# Substitutions at the interface of a nanobody with a HigA antidote protein

Target, a bacterial addiction module antidote protein of the HigA family: MVDRYPSGKIHRPPTHPGAILREDTLPELGLSVTAFARGIHASRQSVHKILAEKKGITPEMALKIGKFLGNGPTLWLKMQQAYDLYRAERAIADELETIDACRGQ

Starting nanobody (VHH): QVQLVESGGGLVQAGGTLKLSCAASGSVSRFIQMAWYRQAPGKQRELVASIFNNGFEEYADSVKGRFTISKDNAENTLYLRMNSLKPEDTAVYYCKATVLAPLGTTSYWGQGTQVTVSS

Backbone model:
Amino acid sequence: MVDRYPSGKIHRPPTHPGAILREDTLPELGLSVTAFARGIHASRQSVHKILAEKKGITPEMALKIGKFLGNGPTLWLKMQQAYDLYRAERAIADELETIDACRGQ
Amino acid sequence: QVQLVESGGGLVQAGGTLKLSCAASGSVSRFIQMAWYRQAPGKQRELVASIFNNGFEEYADSVKGRFTISKDNAENTLYLRMNSLKPEDTAVYYCKATVLAPLGTTSYWGQGTQVTVSS
């Protein structure tokens, strides 16, 4: 369940690209983790961590996944970027409040 | 859209051979994968074999060494050569083709062809 509150803050994180792979892509293609890892020339451990949302998709990994699946790296990187930005914003929220915009006046 | 039509099913004696075909028609970007699934009475549909557009193949353990998947890209036709058939291979065999769109996957299914293996 995901809602946006009137406060303007997103109260849940954007979807991690690993969730798309775990819940849609791999099941629809009938791919086990082992087969997928073999197809993209990655370790099973790396793939497991991505699917568990414990590891982000790097540009290199996005290229491998995008080449294998034929949809290119951009989709994967955009989802990862949105997820990372959400987490970073929350992690440095207090510091952001102290940074004034260049047009402060 | 996309239509998939299977053919080549039938009745065969145990130990025999069949070749299934699946002709794809319609206008679609490249399929990233085509696959054969099967469903025996009272059982769930299961993957038999798949082939990706880059040649990557997967087989169910129960058919490894006996079945061979292949694809003729010029004819958009998927094949399954089934050797050493067993009664437990009896099922309706379905052709599946999958397209990756920017926001997800779309799969197309044929109507199936019956394979019956008698002892």
């Amino acid at each position: 369940m995901v809602d946006r509150y009137p406060s303007g803050k997103i109260h849940r994180p954007p979807t991690h690209p690993g969730a798309i792979l775990r819940e849609d892509t791999l099941p629809e293609l009938g791919l086990s983790v082992t087969a997928f890892a073999r197809g993209i020339h990655a370790s099973r451990q790396s793939v497991h961590k991505i699917l568990a949302e414990k590891k982000g998709i790097t540009p290199e990994m996005a290229l491998k996944i995008g080449k294998f699946l034929g949809n290119g790296p951009t989709l994967w990187l955009k989802m990862q970027q949105a997820y990372d930005l959400y987490r970073a914003e929350r992690a440095i929220a207090d510091e952001l409040e102290t940074i004034d915009a260049c047009r402060g006046q | 859209q996309v239509q998939l039509v299977e053919s080549g099913g039938g009745l065969v004696q145990a130990g025999g051979t069949l070749k299934l075909s699946c002709a794809a028609s319609g206008s679609v970007s490249r399929f990233i994968q085509m696959a054969w699934y099967r469903q025996a009475p009272g059982k769930q549909r299961e993957l038999v074999a798949s082939i990706f557009n880059n040649g990557f193949e997967e087989y169910a353990d129960s058919v490894k060494g006996r079945f061979t998947i292949s694809k003729d890209n010029a004819e958009n036709t998927l094949y399954l050569r089934m050797n050493s058939l067993k009664p437990e291979d009896t099922a309706v065999y379905y052709c599946k083709a999958t397209v990756l769109a920017p926001l997800g996957t779309t799969s197309y299914w044929g109507q199936g062809t019956q394979v019956t293996v008698s002892s």

The site combined hydrophobic target residues (L29, L31, F68, L69, L75) with acidic D24 and E28, basic R38 and polar N71. The nanobody reached it with all three binding loops, CDR1 to CDR3. Numbering runs sequentially along each chain and follows no antibody scheme.

All structures and outcomes here were computed, and no binding was measured. Each mutant was built on and compared with the reference, the best design up to that point, initially the starting nanobody.

## The CDR2 aromatics and CDR3

F56Y+P102L changed two loops. In CDR2, F56 had rested against target R38, G39 and F68, while P102 in CDR3 only grazed target L75. Predicted binding was weaker. The mutant could not be placed reliably on the target, so neither the added hydroxyl nor the loss of the rigid proline could be singled out.

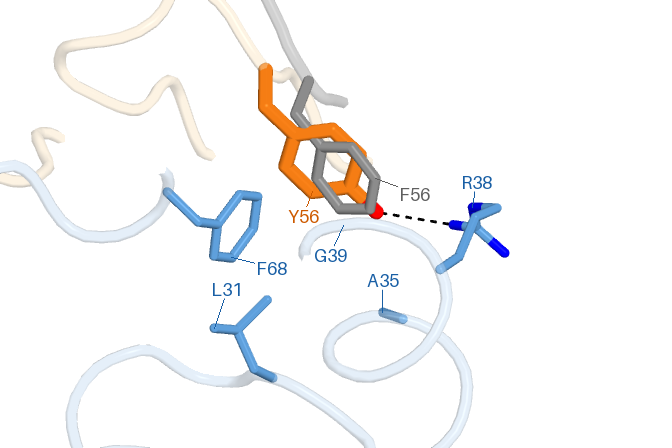
F56Y near target R38, G39 and F68, with the old side chain in gray, the new one in orange and target residues in blue. Only one of the repeated predictions is pictured each time, with dashes for its possible hydrogen bonds; the description keeps to bonds found in a majority of the models.

In F52L+T105K, leucine replaced a CDR2 ring lying against target L29, L31 and F68, and lysine replaced a CDR3 threonine that hydrogen-bonded to target D24 and touched E28. The calculation strongly disfavored the pair. No dependable contacts emerged. Leucine may have covered the hydrophobic patch less fully, though the lysine could also have contributed.

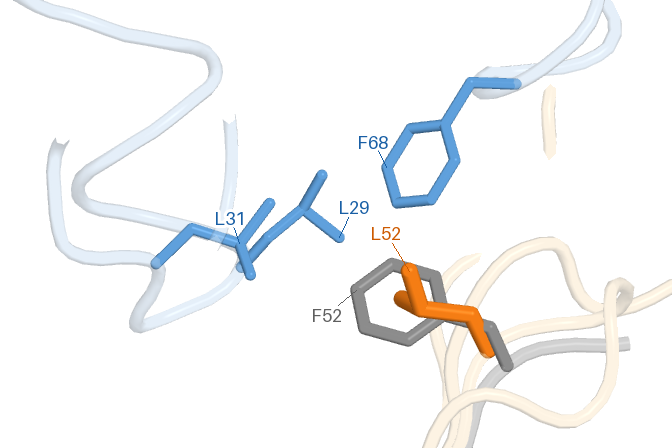
F52L overlaid on the reference pose, beside target L29, L31 and F68.

K96M removed a CDR3 amine that had donated a hydrogen bond to the backbone of target E28. The predicted loss was large, and the binding geometry became uncertain. Methionine has much of lysine's length but neither its charge nor its donor group, which suggested that the polar tip mattered beside this acidic stretch.

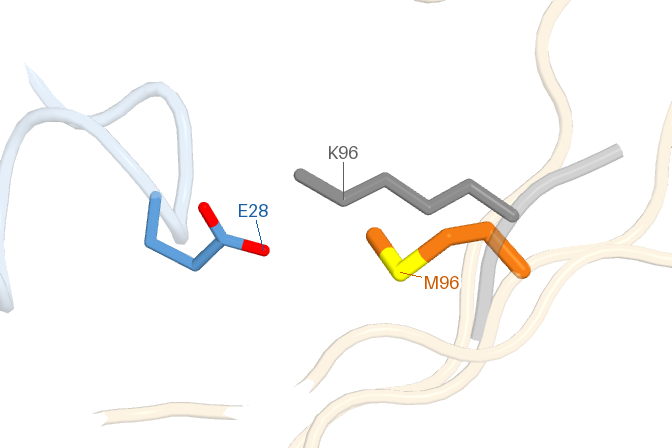
K96M next to target E28.

K96Y+P102M replaced the same lysine, with its bond to the target E28 backbone, and the proline that brushed target L75. Predicted binding was much weaker, with no trustworthy complex. Given K96M, losing the amine was a plausible cause, although the effect of P102M was not separated.

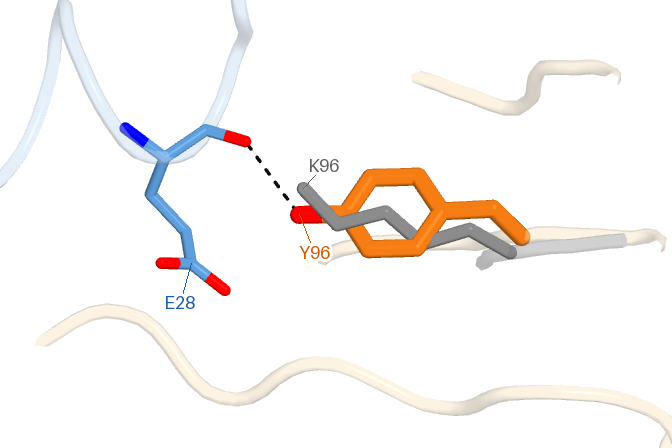
K96Y next to target E28.

F52A+E58K removed the ring that met target L29, L31 and F68 and reversed the charge of E58, which had touched target A35 and formed a salt bridge with R38. This mutant was heavily disfavored. Its placement was unresolved, but alanine would be expected to leave a gap, and lysine might have repelled the target arginine.

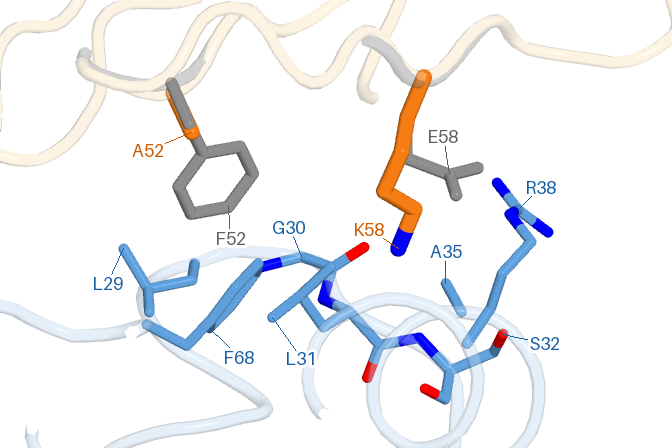
F52A+E58K overlaid on the reference pose, with target L29, L31, A35, R38 and F68.

## Around target L29, F68 and L69

T98R+T105Y enlarged two CDR3 threonines. T98 had sat against target L29, and T105 had engaged target D24 and E28. A large predicted loss followed, with no reliable structure to inspect. Crowding was one possibility, particularly from a long, charged arginine beside the target leucine.

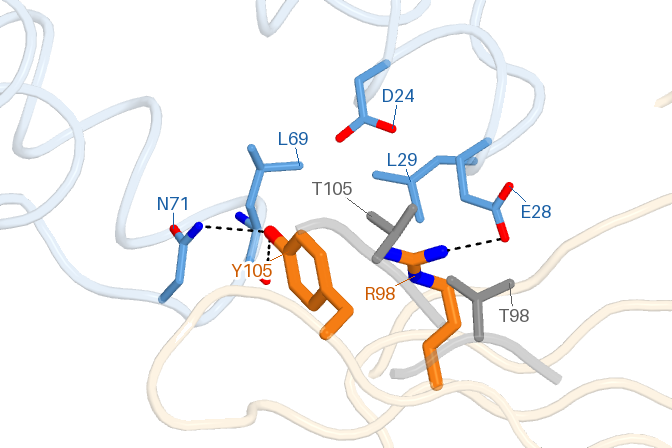
T98R+T105Y among target D24, E28, L29, L69 and N71.

F52Y+F56Y added a hydroxyl to each CDR2 ring. Together the rings had covered target L29, L31, R38, G39 and F68. Predicted binding fell sharply, and the new contacts could not be established. Burying a hydroxyl without a partner is costly and might explain why both mutants containing F56Y fared poorly, but neither tyrosine was tested alone.

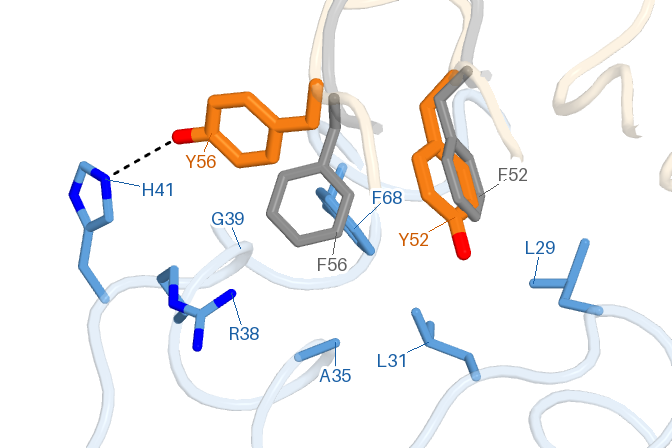
F52Y+F56Y with target L29, L31, R38, G39 and F68.

Q33Y altered a CDR1 glutamine that both leaned on target L29 and hydrogen-bonded to its backbone. The substitution was strongly disfavored by the calculation. No convincing bound arrangement was found. The bulky ring probably could not reproduce the fit and bonding geometry of the flexible amide side chain.

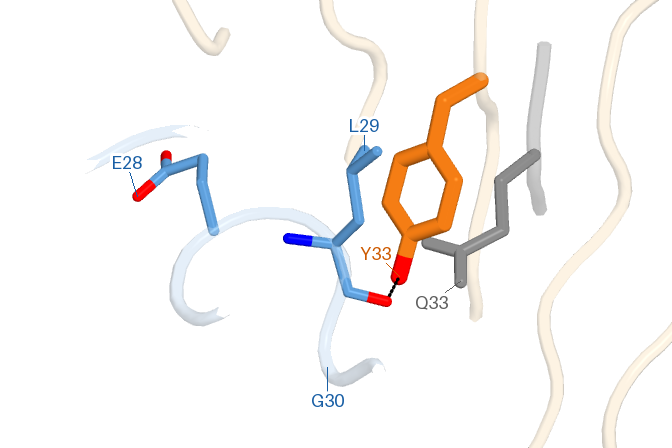
Q33Y beside target E28, L29 and G30.

F56D+L100I put an acid in place of the ring against target R38, G39 and F68, and reshaped a CDR3 leucine touching target L69 and N71. The result was a large predicted loss, with the complex left ill defined. Any attraction between aspartate and target R38 may have been too little to replace a broad aromatic surface.

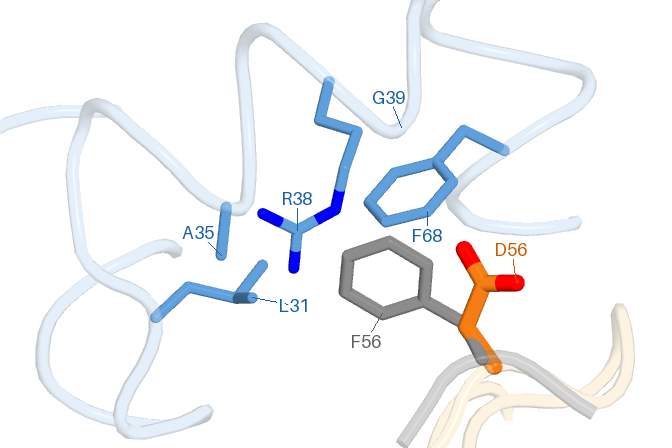
F56D near target R38, G39 and F68.

I32H+S107Y introduced rings at I32 in CDR1, which had contacted target L69, and S107 in CDR3, which had hydrogen-bonded to target E28. Predicted binding was far weaker. Without a credible placement, the cause remained open: histidine might have been too polar, or tyrosine too large.

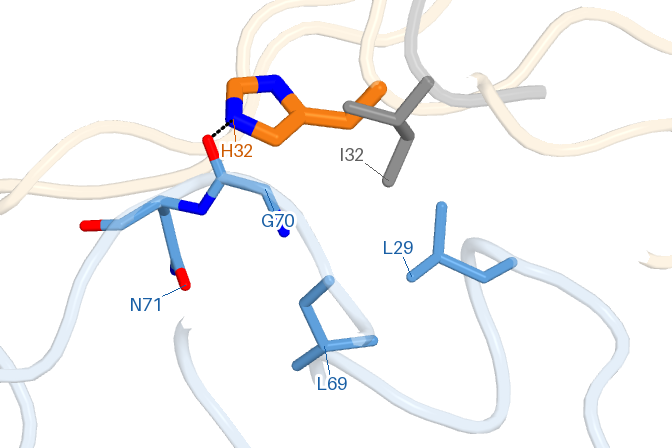
I32H near target L29, L69, G70 and N71.

## The target loops at G30 and N71

E58N+L100I neutralized the glutamate that touched target A35 and paired with R38, and again changed the leucine against target L69 and N71. The calculation favored this mutant, which became the reference. Binder N58 hydrogen-bonded to the backbone of target G30, while I100 kept the leucine's partners. The backbone bond may have been worth more than the salt bridge, though neither substitution was isolated. The result also pointed to F56D as the likelier liability in F56D+L100I.

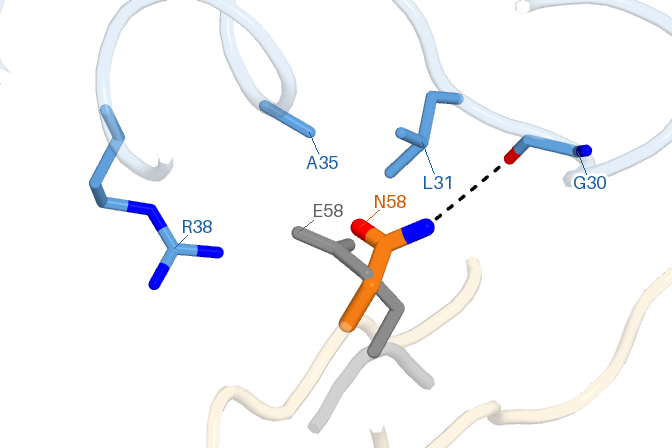
E58N with target G30, L31, A35 and R38.

P102G removed a proline that made only glancing contact with target N71 and L75. The predicted gain was large, and G102 was carried into the reference. Its backbone hydrogen-bonded to target N71, and neighboring binder L103 gained contact with target W76. Glycine has a backbone NH and conformational freedom that proline lacks, and it probably let CDR3 settle more closely against the target.

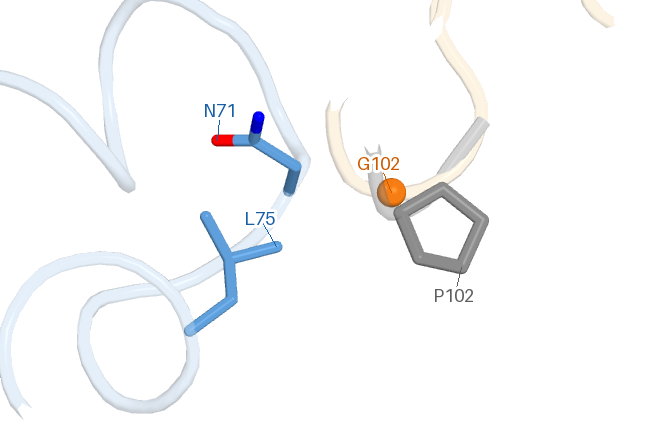
P102G beside target N71 and L75.

I32L+I100N changed two isoleucines that both touched target L69, with I100 also meeting target N71. Predicted binding was weaker, so the reference stood. Binder L32 reached target L29 as well as L69, N100 hydrogen-bonded to the target L69 backbone, and K96 gained a salt bridge with target E28. However, binder T105 lost its hold on target D24 and E28. The new polar interactions apparently did not repay that loss and the reduced packing at position 100.

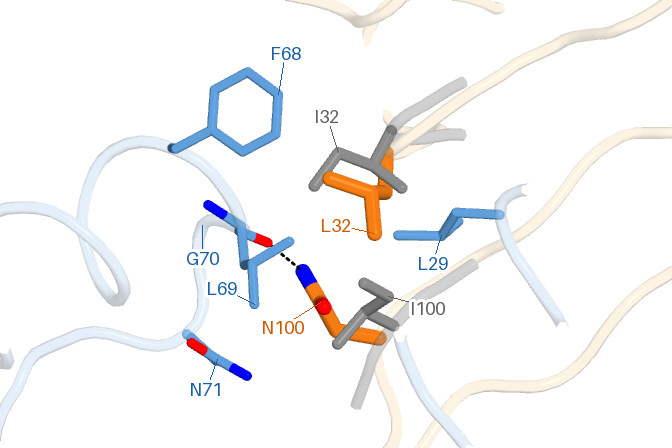
I32L+I100N with target L29, F68, L69 and N71.

N54Q+I100K lengthened a CDR2 asparagine that skimmed target F68 and replaced the isoleucine against target L69 and N71. Predicted binding was essentially unchanged, and neither substitution was kept. Binder Q54 hydrogen-bonded to the target F68 backbone, while K100 bonded to target T25 and still touched N71. Binder I32 also reached target L29, and the T105 backbone bonded to target D24. These additions may have been offset by the cost of removing water from polar groups and by the lost contact between position 100 and target L69.

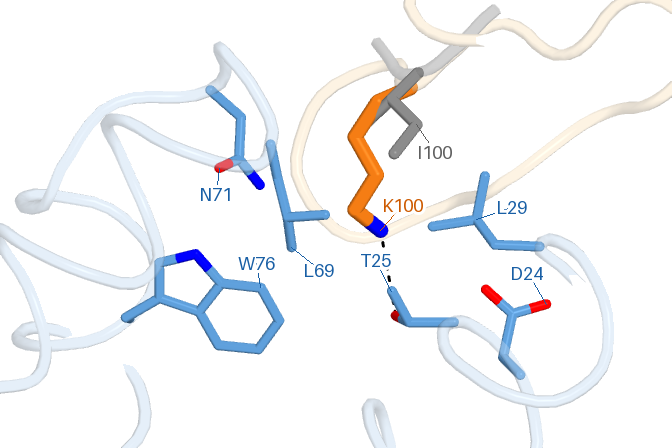
I100K among target D24, T25, L69, N71 and W76.

## The target helices at T25, L69 and L75

N53R+T105L changed a CDR2 residue with no persistent target contact and the threonine that bonded to target D24 and touched E28. This brought a predicted gain, and both substitutions entered the reference. Binder L105 gave up the hydrogen bond and lay against target T25 and E28, while R53 still had no regular partner. Leucine plausibly suited the nonpolar parts of those target side chains, but an indirect contribution from arginine could not be excluded.

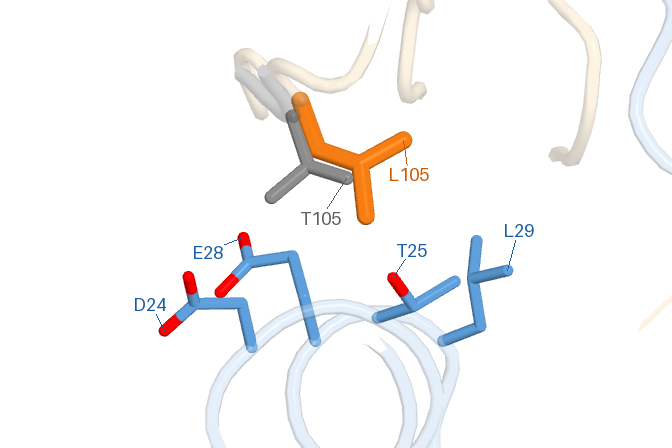
T105L beside target D24, T25, E28 and L29.

N54W+L103Y placed aromatics at N54, which lightly touched target F68, and L103, which by then nestled against target L75, W76 and M79. The calculation disfavored the pair, and it was dropped. Binder W54 met target F68 and L69, and Y103 met target I20 and L75 but no longer W76 or M79. Binder I32 and I100 both lost contact with target L69, suggesting that the added bulk displaced existing packing.

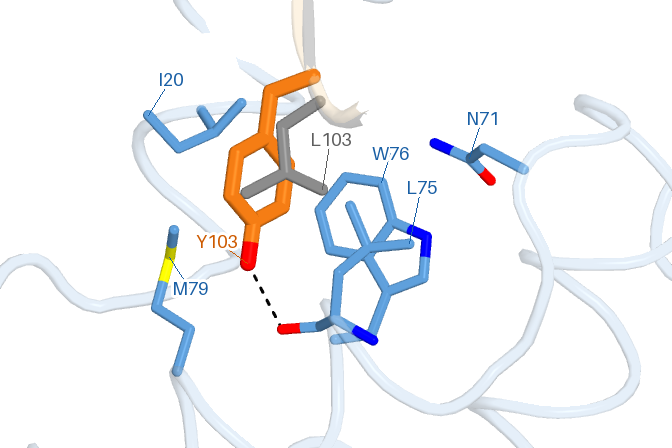
L103Y with target I20, L75, W76 and M79.

I32L alone shifted the branch point of the CDR1 side chain against target L69. Predicted binding stayed about level, and the reference kept I32. The leucine touched both target L29 and L69, so either aliphatic shape seemed acceptable. This made I100N the likelier cause of the loss in I32L+I100N, although the reference had since changed.

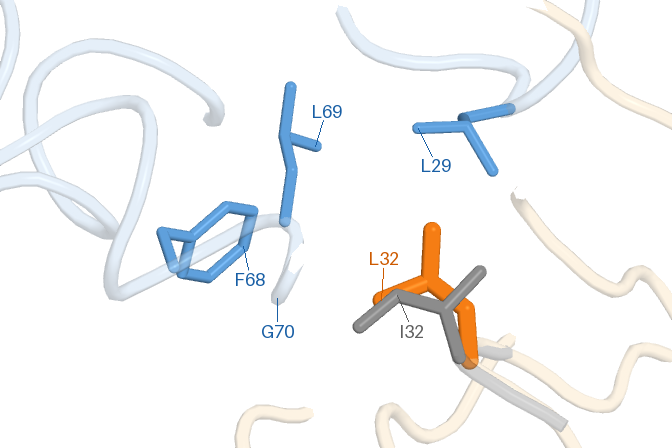
I32L near target L29, F68, L69 and G70.

## The whole interface

The best design carried N53R+E58N+L100I+P102G+T105L. Its predicted binding was much stronger than that of the starting nanobody, and its interface, which included framework L47 against target G30, was modelled with confidence.

Its sequence: QVQLVESGGGLVQAGGTLKLSCAASGSVSRFIQMAWYRQAPGKQRELVASIFRNGFENYADSVKGRFTISKDNAENTLYLRMNSLKPEDTAVYYCKATVIAGLGLTSYWGQGTQVTVSS

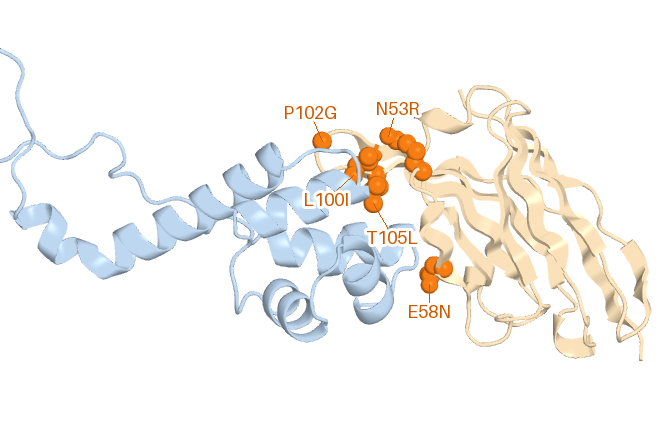
The final complex, with the target in pale blue, the binder in pale orange and side chains that differ from the start as orange spheres.

The predictions favored a binder that covered the target's hydrophobic L29, L31, F68 and L69 with phenylalanines at 52 and 56, aliphatic side chains at 32 and 100, and a small threonine at 98. Around these, they favored hydrogen bonds to the target backbone from Q33, N58 and K96, with S107 bonding to target E28. Single substitutions supported Q33 and K96 directly, whereas most other preferences rested on paired changes.

In CDR3, glycine at 102 gave the clearest predicted gain. The favored loop also held L103 against target L75, W76 and M79, and L105 against target T25 and E28.

The calculations argued against removing the amine at binder position 96 or placing a bulky ring at 33. Less directly, they argued against shrinking the CDR2 phenylalanines or making them more polar, and against large aromatics at 54 and 103. Extra contacts brought no predicted benefit in the mutants that gave up existing packing against target L69.